Nanobody designs against a Marinagarivorans anti anti-sigma factor

The starting design was a 126-residue nanobody that used its CDR3 loop to engage the HptB-dependent secretion and biofilm anti anti-sigma factor from Marinagarivorans. All structures, and all effects of mutations on binding, were computed rather than measured.

Target sequence: MIVEERENGKFILVLDDVFDFKRVEEFRACYEGISLEKSKEVSIDFTHTRYMDSSALGMLLNVKNYFKSSSATIKIVSVNEQIRKILTISRFDQRFVIE

Starting design: DVQLVESGGGLVQAGGSLRVSCAASGRTFSRYAFGWFRQAPGKEREFVAAINRSGGSTYYADSVKGRFTISRDSAKNTVYLQMNSLKPEDTAVYYCAAVRSLIITGSGYEKLFKYWGQGTQVTVSS

Backbone model:
């Protein structure tokens, strides 16, 4: 996984091809490395992600909770059709900006 | 853009050591995270090691952990892979890769890396 820093407090966390329970520590290391004070937007980028499991939903909630005290908007971006359906069924469109 | 050129490959006896280098030119070196990947004949390219842009965090494939060390030298715009206790199964073409990133973690999924060198051959004889 990588974190790209953009201008204006925007950060992009780019996921690998699989987003599952084995990635919990990698995902946490990525988003905990983002400055709470500098961040205005954090996008979780699913461009390369073909698969996620049920623990991935909890991992997404954990990143949102980590930024709860900041003003940062947490986005989910570039999901494929199947992952979008999973997120919608799980009511994540009510908790995250999904683009 | 960044251009990457690997060097320092060669033939080495099993149990020996070798250091390969990746010279980076072009845009600012300090904006990039780097990785080493390798490809043995008839196999898929696999992750070896990665280093973040500050040099404070490193990641290794399980097969090389404890034997290989990735490092970077911003004064020389160079990334190194120190390979110790070499085995015949370490025989491969070694590729340097780069991505403009604040943080890199884990398996080093190769599609995350945008810039690639042409590779340097490492051959470990028994």
């Amino acid at each position: 996984m990588i974190v790209e820093e953009r201008e204006n407090g925007k950060f992009i966390l780019v996921l690998d091809d699989v987003f599952d329970f084995k990635r919990v520590e990698e995902f946490r290391a990525c988003y905990e490395g983002i400055s709470l004070e500098k961040s205005k937007e954090v996008s979780i980028d699913f461009t390369h992600t073909r698969y996620m499991d049920s623990s991935a939903l909890g991992m997404l909630l954990n990143v949102k909770n980590y930024f709860k005290s900041s003003s940062a908007t947490i986005k989910i971006v570039s999901v494929n059709e199947q992952i979008r359906k999973i997120l919608t069924i799980s009511r994540f469109d009510q908790r995250f900006v999904i683009e | 853009d960044v251009q990457l050129v690997e060097s320092g490959g060669g033939l080495v006896q099993a149990g020996g050591s070798l250091r390969v280098s990746c010279a980076a030119s072009g845009r600012t070196f300090s904006r990039y995270a780097f990785g080493w990947f390798r490809q043995a004949p008839g196999k898929e390219r696999e992750f070896v090691a990665a280093i973040n842009r500050s040099g404070g965090s490193t990641y290794y494939a399980d097969s090389v952990k404890g034997r290989f060390t990735i490092s970077r030298d911003s004064a020389k715009n160079t990334v190194y892979l120190q390979m110790n206790s070499l085995k015949p199964e370490d025989t491969a073409v070694y590729y340097c890769a780069a991505v403009r990133s604040l943080i890199i973690t884990g398996s080093g999924y190769e599609k995350l890396f945008k810039y690639w060198g042409q590779g340097t051959q490492v051959t470990v004889s028994s």

Numbering runs sequentially along each chain and follows no antibody scheme. The loop lay along the target's N-terminus, with binder Leu102 and Ile103 hydrogen-bonded backbone to backbone with target Val3, and binder Thr105 likewise with Met1. Leu102 also rested against target Phe11, and Ile103 against helix residues Cys30 and Gly33. Binder Val99 and Ile104 touched target Ile2. Further along the loop, Ser107 hydrogen-bonded to target Asp16, Arg23 and Glu26, Tyr109 lay against target Asp16, Asp17 and His48, and Leu112 covered target Met1 and Val14.

1. From what the model said, p.Ile104Met/p.Thr105Arg/p.Leu112Arg likely diminished binding greatly. The variant could not be placed reliably, so its contacts were unknown. Long, charged arginines may have fitted poorly where Thr105 had met the target's helix and Leu112 its nonpolar Met1 and Val14. The starting design was kept.

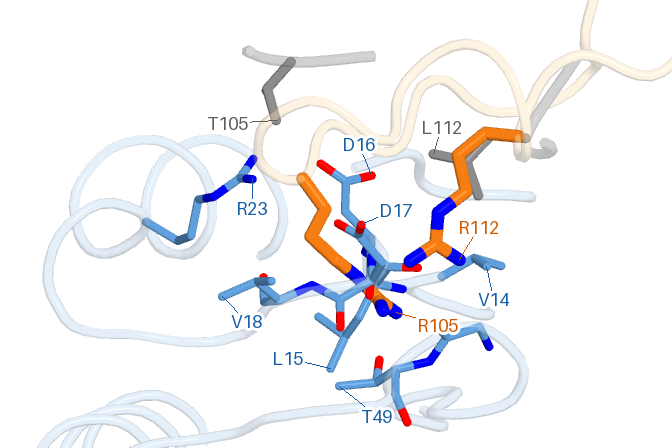
Mutations p.Thr105Arg/p.Leu112Arg, laid onto the earlier pose near target Val14, Asp16 and Arg23, with old side chains gray, new ones orange and target residues blue. In every panel, a dashed line is a polar contact in that particular model; the text counts only contacts that most of the models share.

2. Engineered into the starting design, p.Ser101Trp/p.Tyr109Asn loosened predicted binding sharply and was dropped. No dependable pose emerged. Ser101 had hydrogen-bonded to the backbone of target Val3, where tryptophan may have been too bulky, while asparagine removed the ring that had lain against target His48.

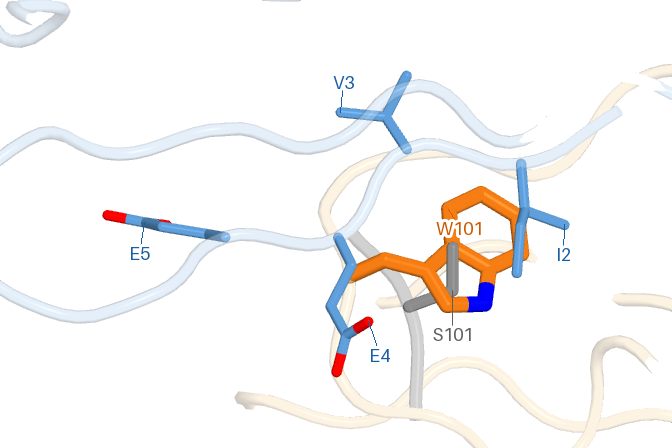
Mutation p.Ser101Trp beside target Ile2, Val3 and Glu4.

3. Computed against the starting design, p.Ser101Ala/p.Ile103Val/p.Tyr109Phe came out positive for binding and became the best design so far. Ala101 traded the hydrogen bond to target Val3 for nonpolar contact with Ile2, Val103 kept isoleucine's partners, and Phe109 stayed on target Asp17 and His48 but left Asp16. Binder Lys114 replaced Arg100 as the like charge near target Arg6. The hydroxyls at 101 and 109 thus seemed dispensable, though no single mutation could be credited.

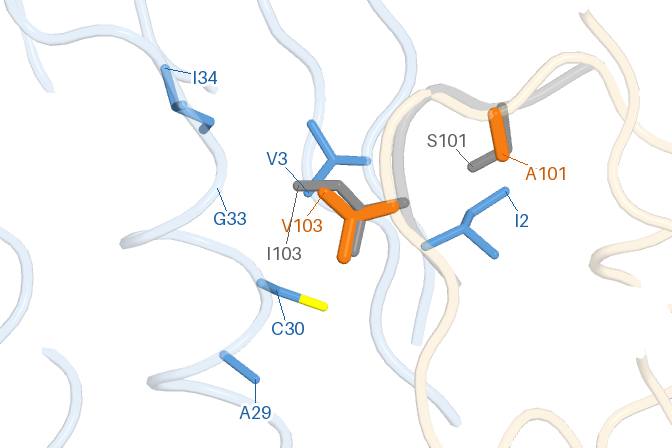
Mutations p.Ser101Ala/p.Ile103Val with target Ile2, Val3, Cys30 and Gly33.

4. The binder was altered by p.Leu102Met/p.Thr105Tyr/p.Phe109Trp. Its predicted grip was thereby greatly loosened, and design 3 stood. The model gave no trustworthy arrangement of the pair. Thr105 had sat between target Met1, Glu26 and Cys30, plausibly too tight a space for tyrosine, although the other mutations may also have hurt.

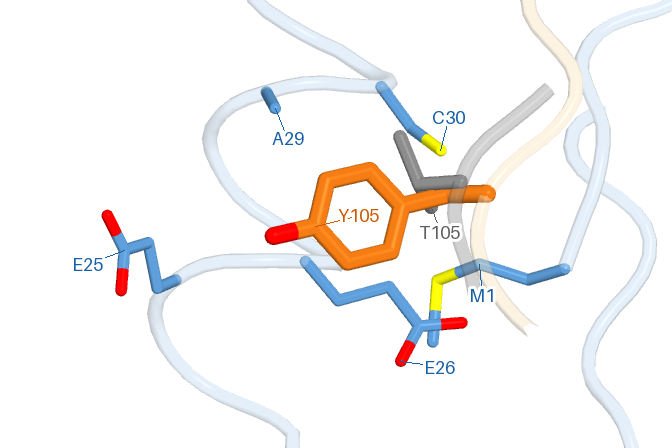
Mutation p.Thr105Tyr with target Met1, Glu26 and Cys30.

5. When binding was assessed for p.Thr105His/p.Lys111Ser, the variant was predicted to bind far less strongly than design 3 and was set aside. Its position on the target was uncertain. Lys111 had only grazed target His48, so the likelier cause was a ring in place of Thr105, which had bonded to the backbones of target Met1 and Glu26.

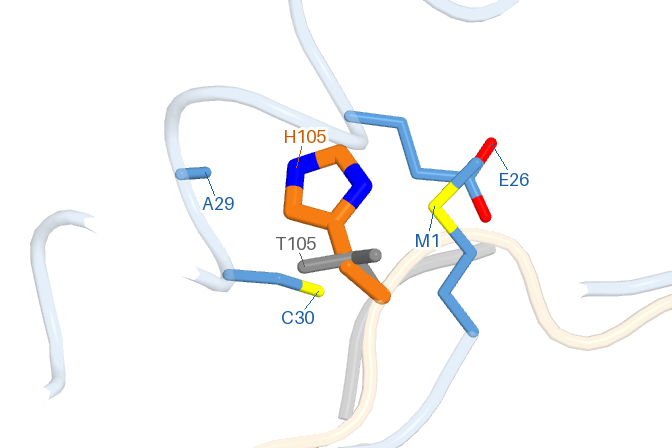
Mutation p.Thr105His with target Met1, Glu26 and Cys30.

6. Against design 3, p.Val103Ile/p.Gly106Ser won on predicted affinity and became the best design so far. The restored Ile103 met the same target residues as valine, and Ser106, like glycine, only brushed target Glu26. The contacts shifted nearby: Thr105 left target Cys30 and gained a hydrogen bond to Glu26, while Ser107 gained bonds to target Glu26 and the Met1 backbone. Fuller packing at 103 or a better-seated loop could have explained the gain.

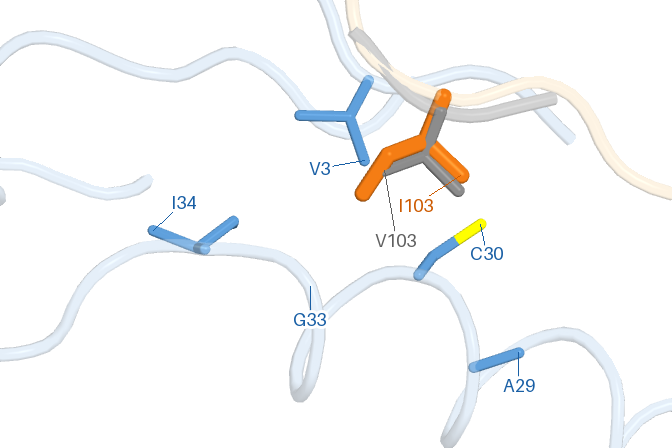
Mutation p.Val103Ile with target Val3, Cys30 and Gly33.

7. According to the model, p.Ile103Gly/p.Ser107Thr likely diminished binding severely, leaving design 6 in place. No credible pose was found. Glycine removed the side chain lying between the target's Val3 strand and Cys30 helix, and may have made the paired backbone too flexible. Threonine's share could not be separated.

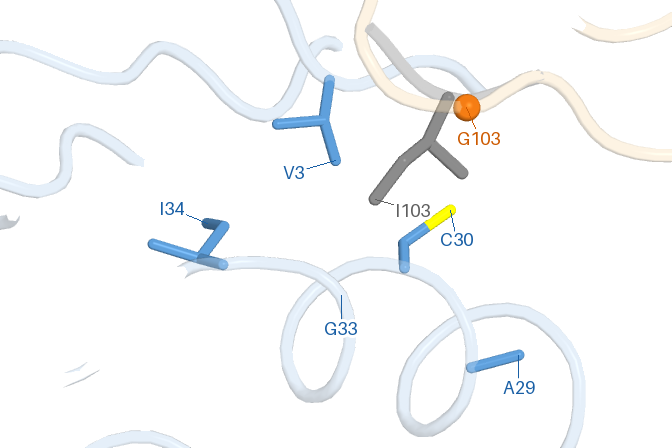
Mutation p.Ile103Gly with target Val3, Cys30 and Gly33.

8. Introduced into design 6, p.Ile103Phe/p.Ile104Ala/p.Ser107Asp loosened modelled binding drastically and was discarded. Without a reliable structure, the causes were conjectural. Phenylalanine may have overfilled the space at 103, alanine offered less surface to target Ile2, and aspartate would have brought negative charge near target Asp16 and Glu26.

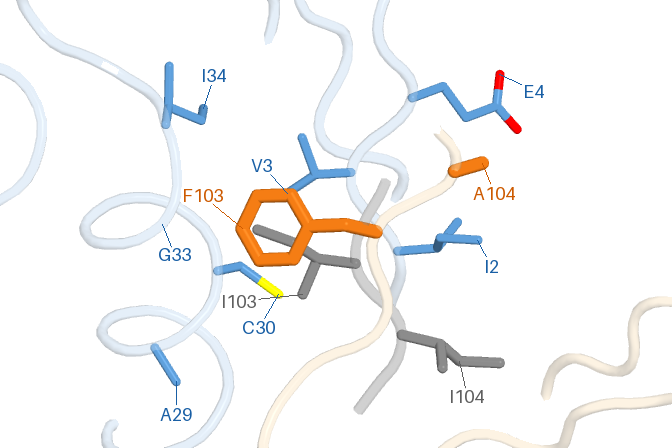
Mutations p.Ile103Phe/p.Ile104Ala with target Ile2, Val3 and Cys30.

9. Computed against design 6, p.Asn52Ser/p.Leu102Lys/p.Phe109Gly was strongly negative for binding and was not kept. Lys102 preserved the backbone bond to target Val3 but lost leucine's packing against Val3 and Phe11. Gly109 scarcely reached target Asp16, and binder Val99 left target Ile2. Position 52, in CDR2, made no lasting contact either way. A new hydrogen bond from Ser107 to target Glu26 apparently could not make up for the lost packing.

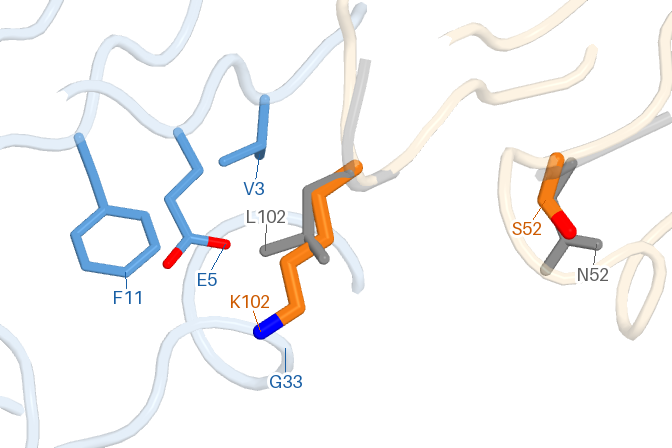
Mutations p.Asn52Ser/p.Leu102Lys with target Val3, Glu5 and Phe11.

10. With the binder altered by p.Ser106Pro/p.Ser107Thr, its predicted grip loosened, and design 6 remained ahead. Pro106 settled against target Glu26, while Thr107 bonded to target Met1 and Glu26 and touched Arg23, but lacked serine's bond to Asp16. Phe109 also lost target Asp16 and Asp17, and Val99 lost target Ile2. The local gains seemed to come at the expense of the rest of the loop.

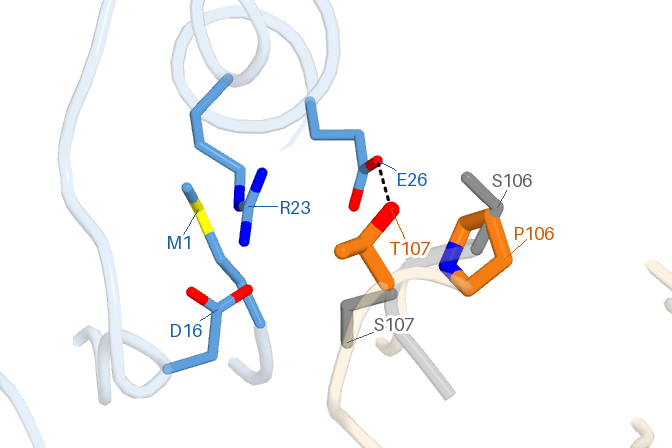
Mutations p.Ser106Pro/p.Ser107Thr with target Met1, Asp16, Arg23 and Glu26.

11. Against design 6, p.Leu102Lys/p.Ser106Gly/p.Leu112Gly lost heavily on predicted affinity and went no further. The model could not settle on a pose. Removing both leucines probably stripped nonpolar cover from the target, at Val3 and Phe11 in one patch and at Met1, Ile2 and Val14 in the other.

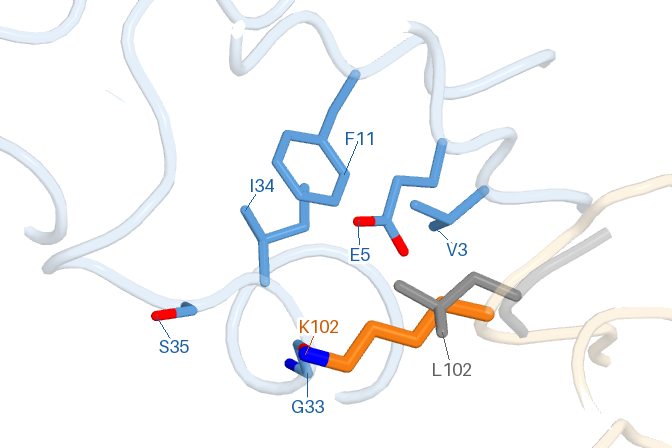
Mutation p.Leu102Lys with target Val3, Glu5 and Phe11.

12. From what the model said, p.Thr105Lys/p.Phe109Ile likely diminished binding greatly, so design 6 was retained. The binder's placement was again unreliable. Lysine might have seemed a partner for target Glu26, but like the other large residues tried at 105 it may not have fitted. Isoleucine also lacked the flat ring that had covered target Asp16, Asp17 and His48.

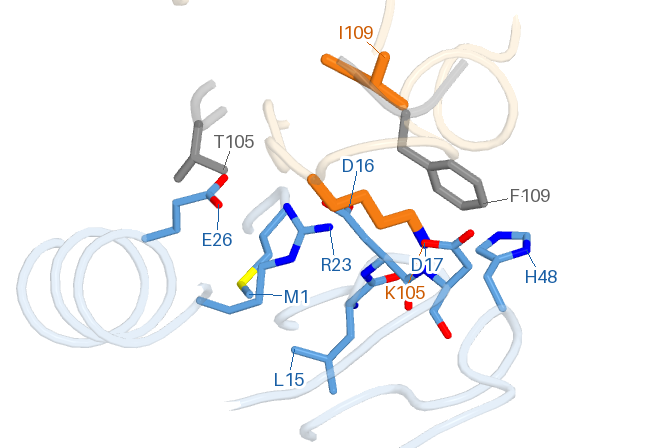
Mutations p.Thr105Lys/p.Phe109Ile, laid onto the earlier pose near target Met1, Asp16, Glu26 and His48.

13. Engineered into design 6, p.Ile103Val/p.Leu112Phe loosened predicted binding by a wide margin and was rejected. Both new residues kept their predecessors' partners, but binder Val99 and Ala101 lost target Ile2, and Phe109 lost target Asp17. Since Val103 had been tolerated in design 3, the larger Phe112 may have displaced the loop, though neither mutation was tested alone.

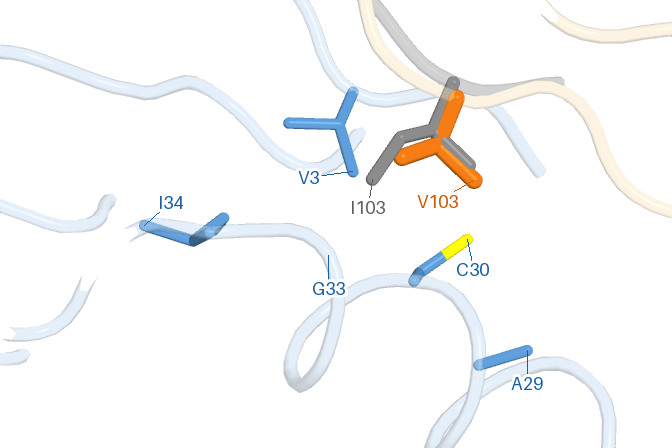
Mutation p.Ile103Val with target Val3, Cys30 and Gly33.

14. The computed outcome for p.Val99Gly/p.Ser107Asn/p.Phe109Gly was negative for binding, and design 6 stayed the best design so far. The binder adopted a different pose, in which none of the mutated residues held steady contact. Their former contacts, including target Ile2, Asp16 and His48, had presumably helped to orient it.

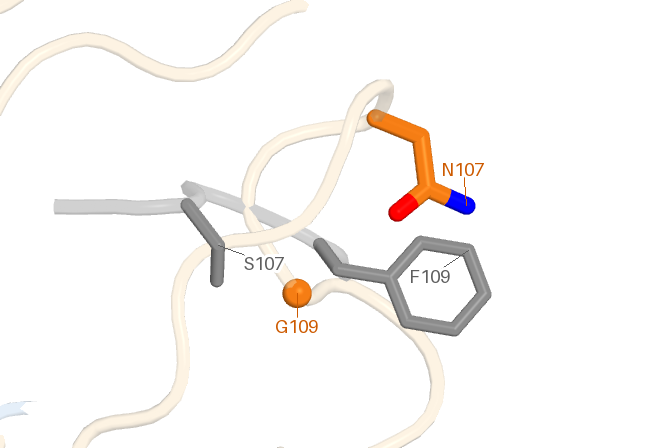
Mutations p.Ser107Asn/p.Phe109Gly, with the old binder laid onto the new pose and no target residue near enough to draw.

15. Assessed for binding, p.Asn52Ser/p.Thr105Ser was predicted to bind more strongly than design 6 and was carried forward. Ser105 kept threonine's hydrogen bonds to target Met1 and Glu26 and added packing against Met1. Shedding a methyl group may have let it sit closer. Ser52 made no steady contact, but an indirect contribution could not be excluded.

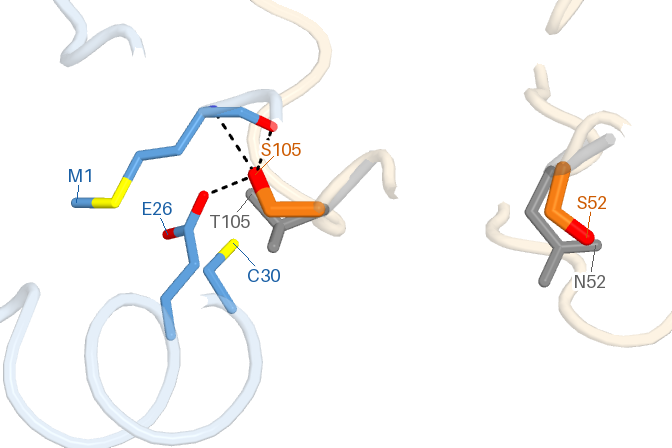
Mutations p.Asn52Ser/p.Thr105Ser with target Met1, Glu26 and Cys30.

16. Against design 15, p.Ala33Ser/p.Ser106Gly/p.Phe109Gly lost heavily on predicted affinity and was dropped. Binder position 33, in CDR1, still had no stable contact, and 106 still skimmed target Glu26. Gly109 gave up target Asp17 and His48 and hardly reached Asp16. Ser105 lost hydrogen bonds to target Glu26 and the Met1 backbone, while gaining one to the Glu26 backbone. The missing ring was a plausible cause, as every design with Gly109 fell behind.

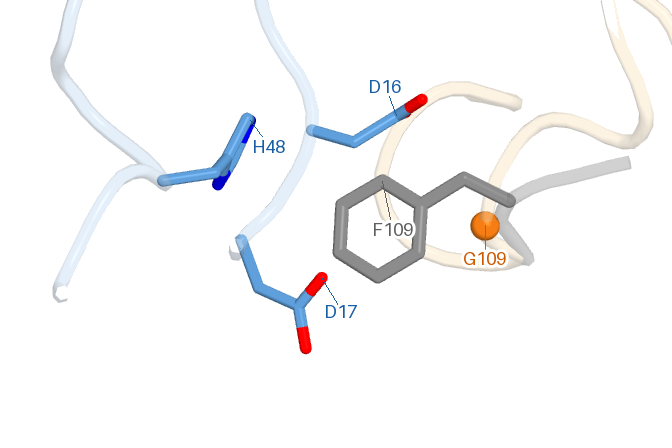
Mutation p.Phe109Gly with target Asp16, Asp17 and His48.

Design 15 was the best overall, with a confidently modelled interface and far better predicted binding than the start. It carried p.Asn52Ser/p.Ser101Ala/p.Thr105Ser/p.Gly106Ser/p.Tyr109Phe.

Final design: DVQLVESGGGLVQAGGSLRVSCAASGRTFSRYAFGWFRQAPGKEREFVAAISRSGGSTYYADSVKGRFTISRDSAKNTVYLQMNSLKPEDTAVYYCAAVRALIISSSGFEKLFKYWGQGTQVTVSS

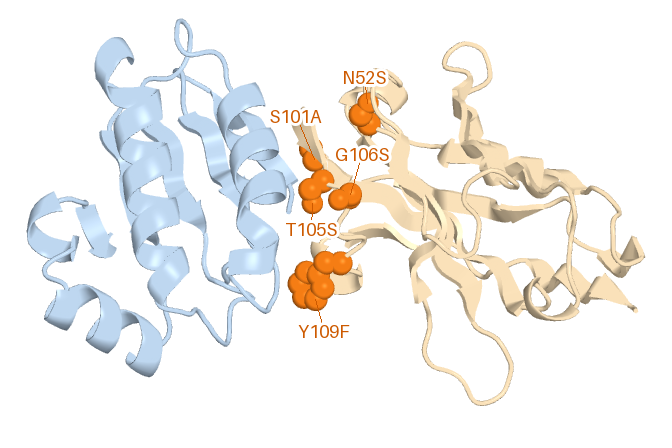
The final complex, with the target pale blue, the binder pale orange and side chains that differ from the start as orange spheres.

The predictions favored a CDR3 whose backbone paired with target Met1 and Val3, supported by closely fitted nonpolar side chains. These were Ala101 and Ile104 on target Ile2, Leu102 on target Val3 and Phe11, Ile103 between the target's strand and helix, and Leu112 over target Met1, Ile2 and Val14. They also favored small hydroxyl side chains, serine in particular, at 105 and 107 to bond with target Met1, Asp16 and Glu26, and a phenyl ring at 109 beside target His48.

Because mutations always came in groups, what to avoid at each position remained an inference. The predictions went against designs with large residues at 101 or 105, lysine at 102, glycine or phenylalanine at 103, glycine at 109, or any of the replacements tried for Ser107 and Leu112.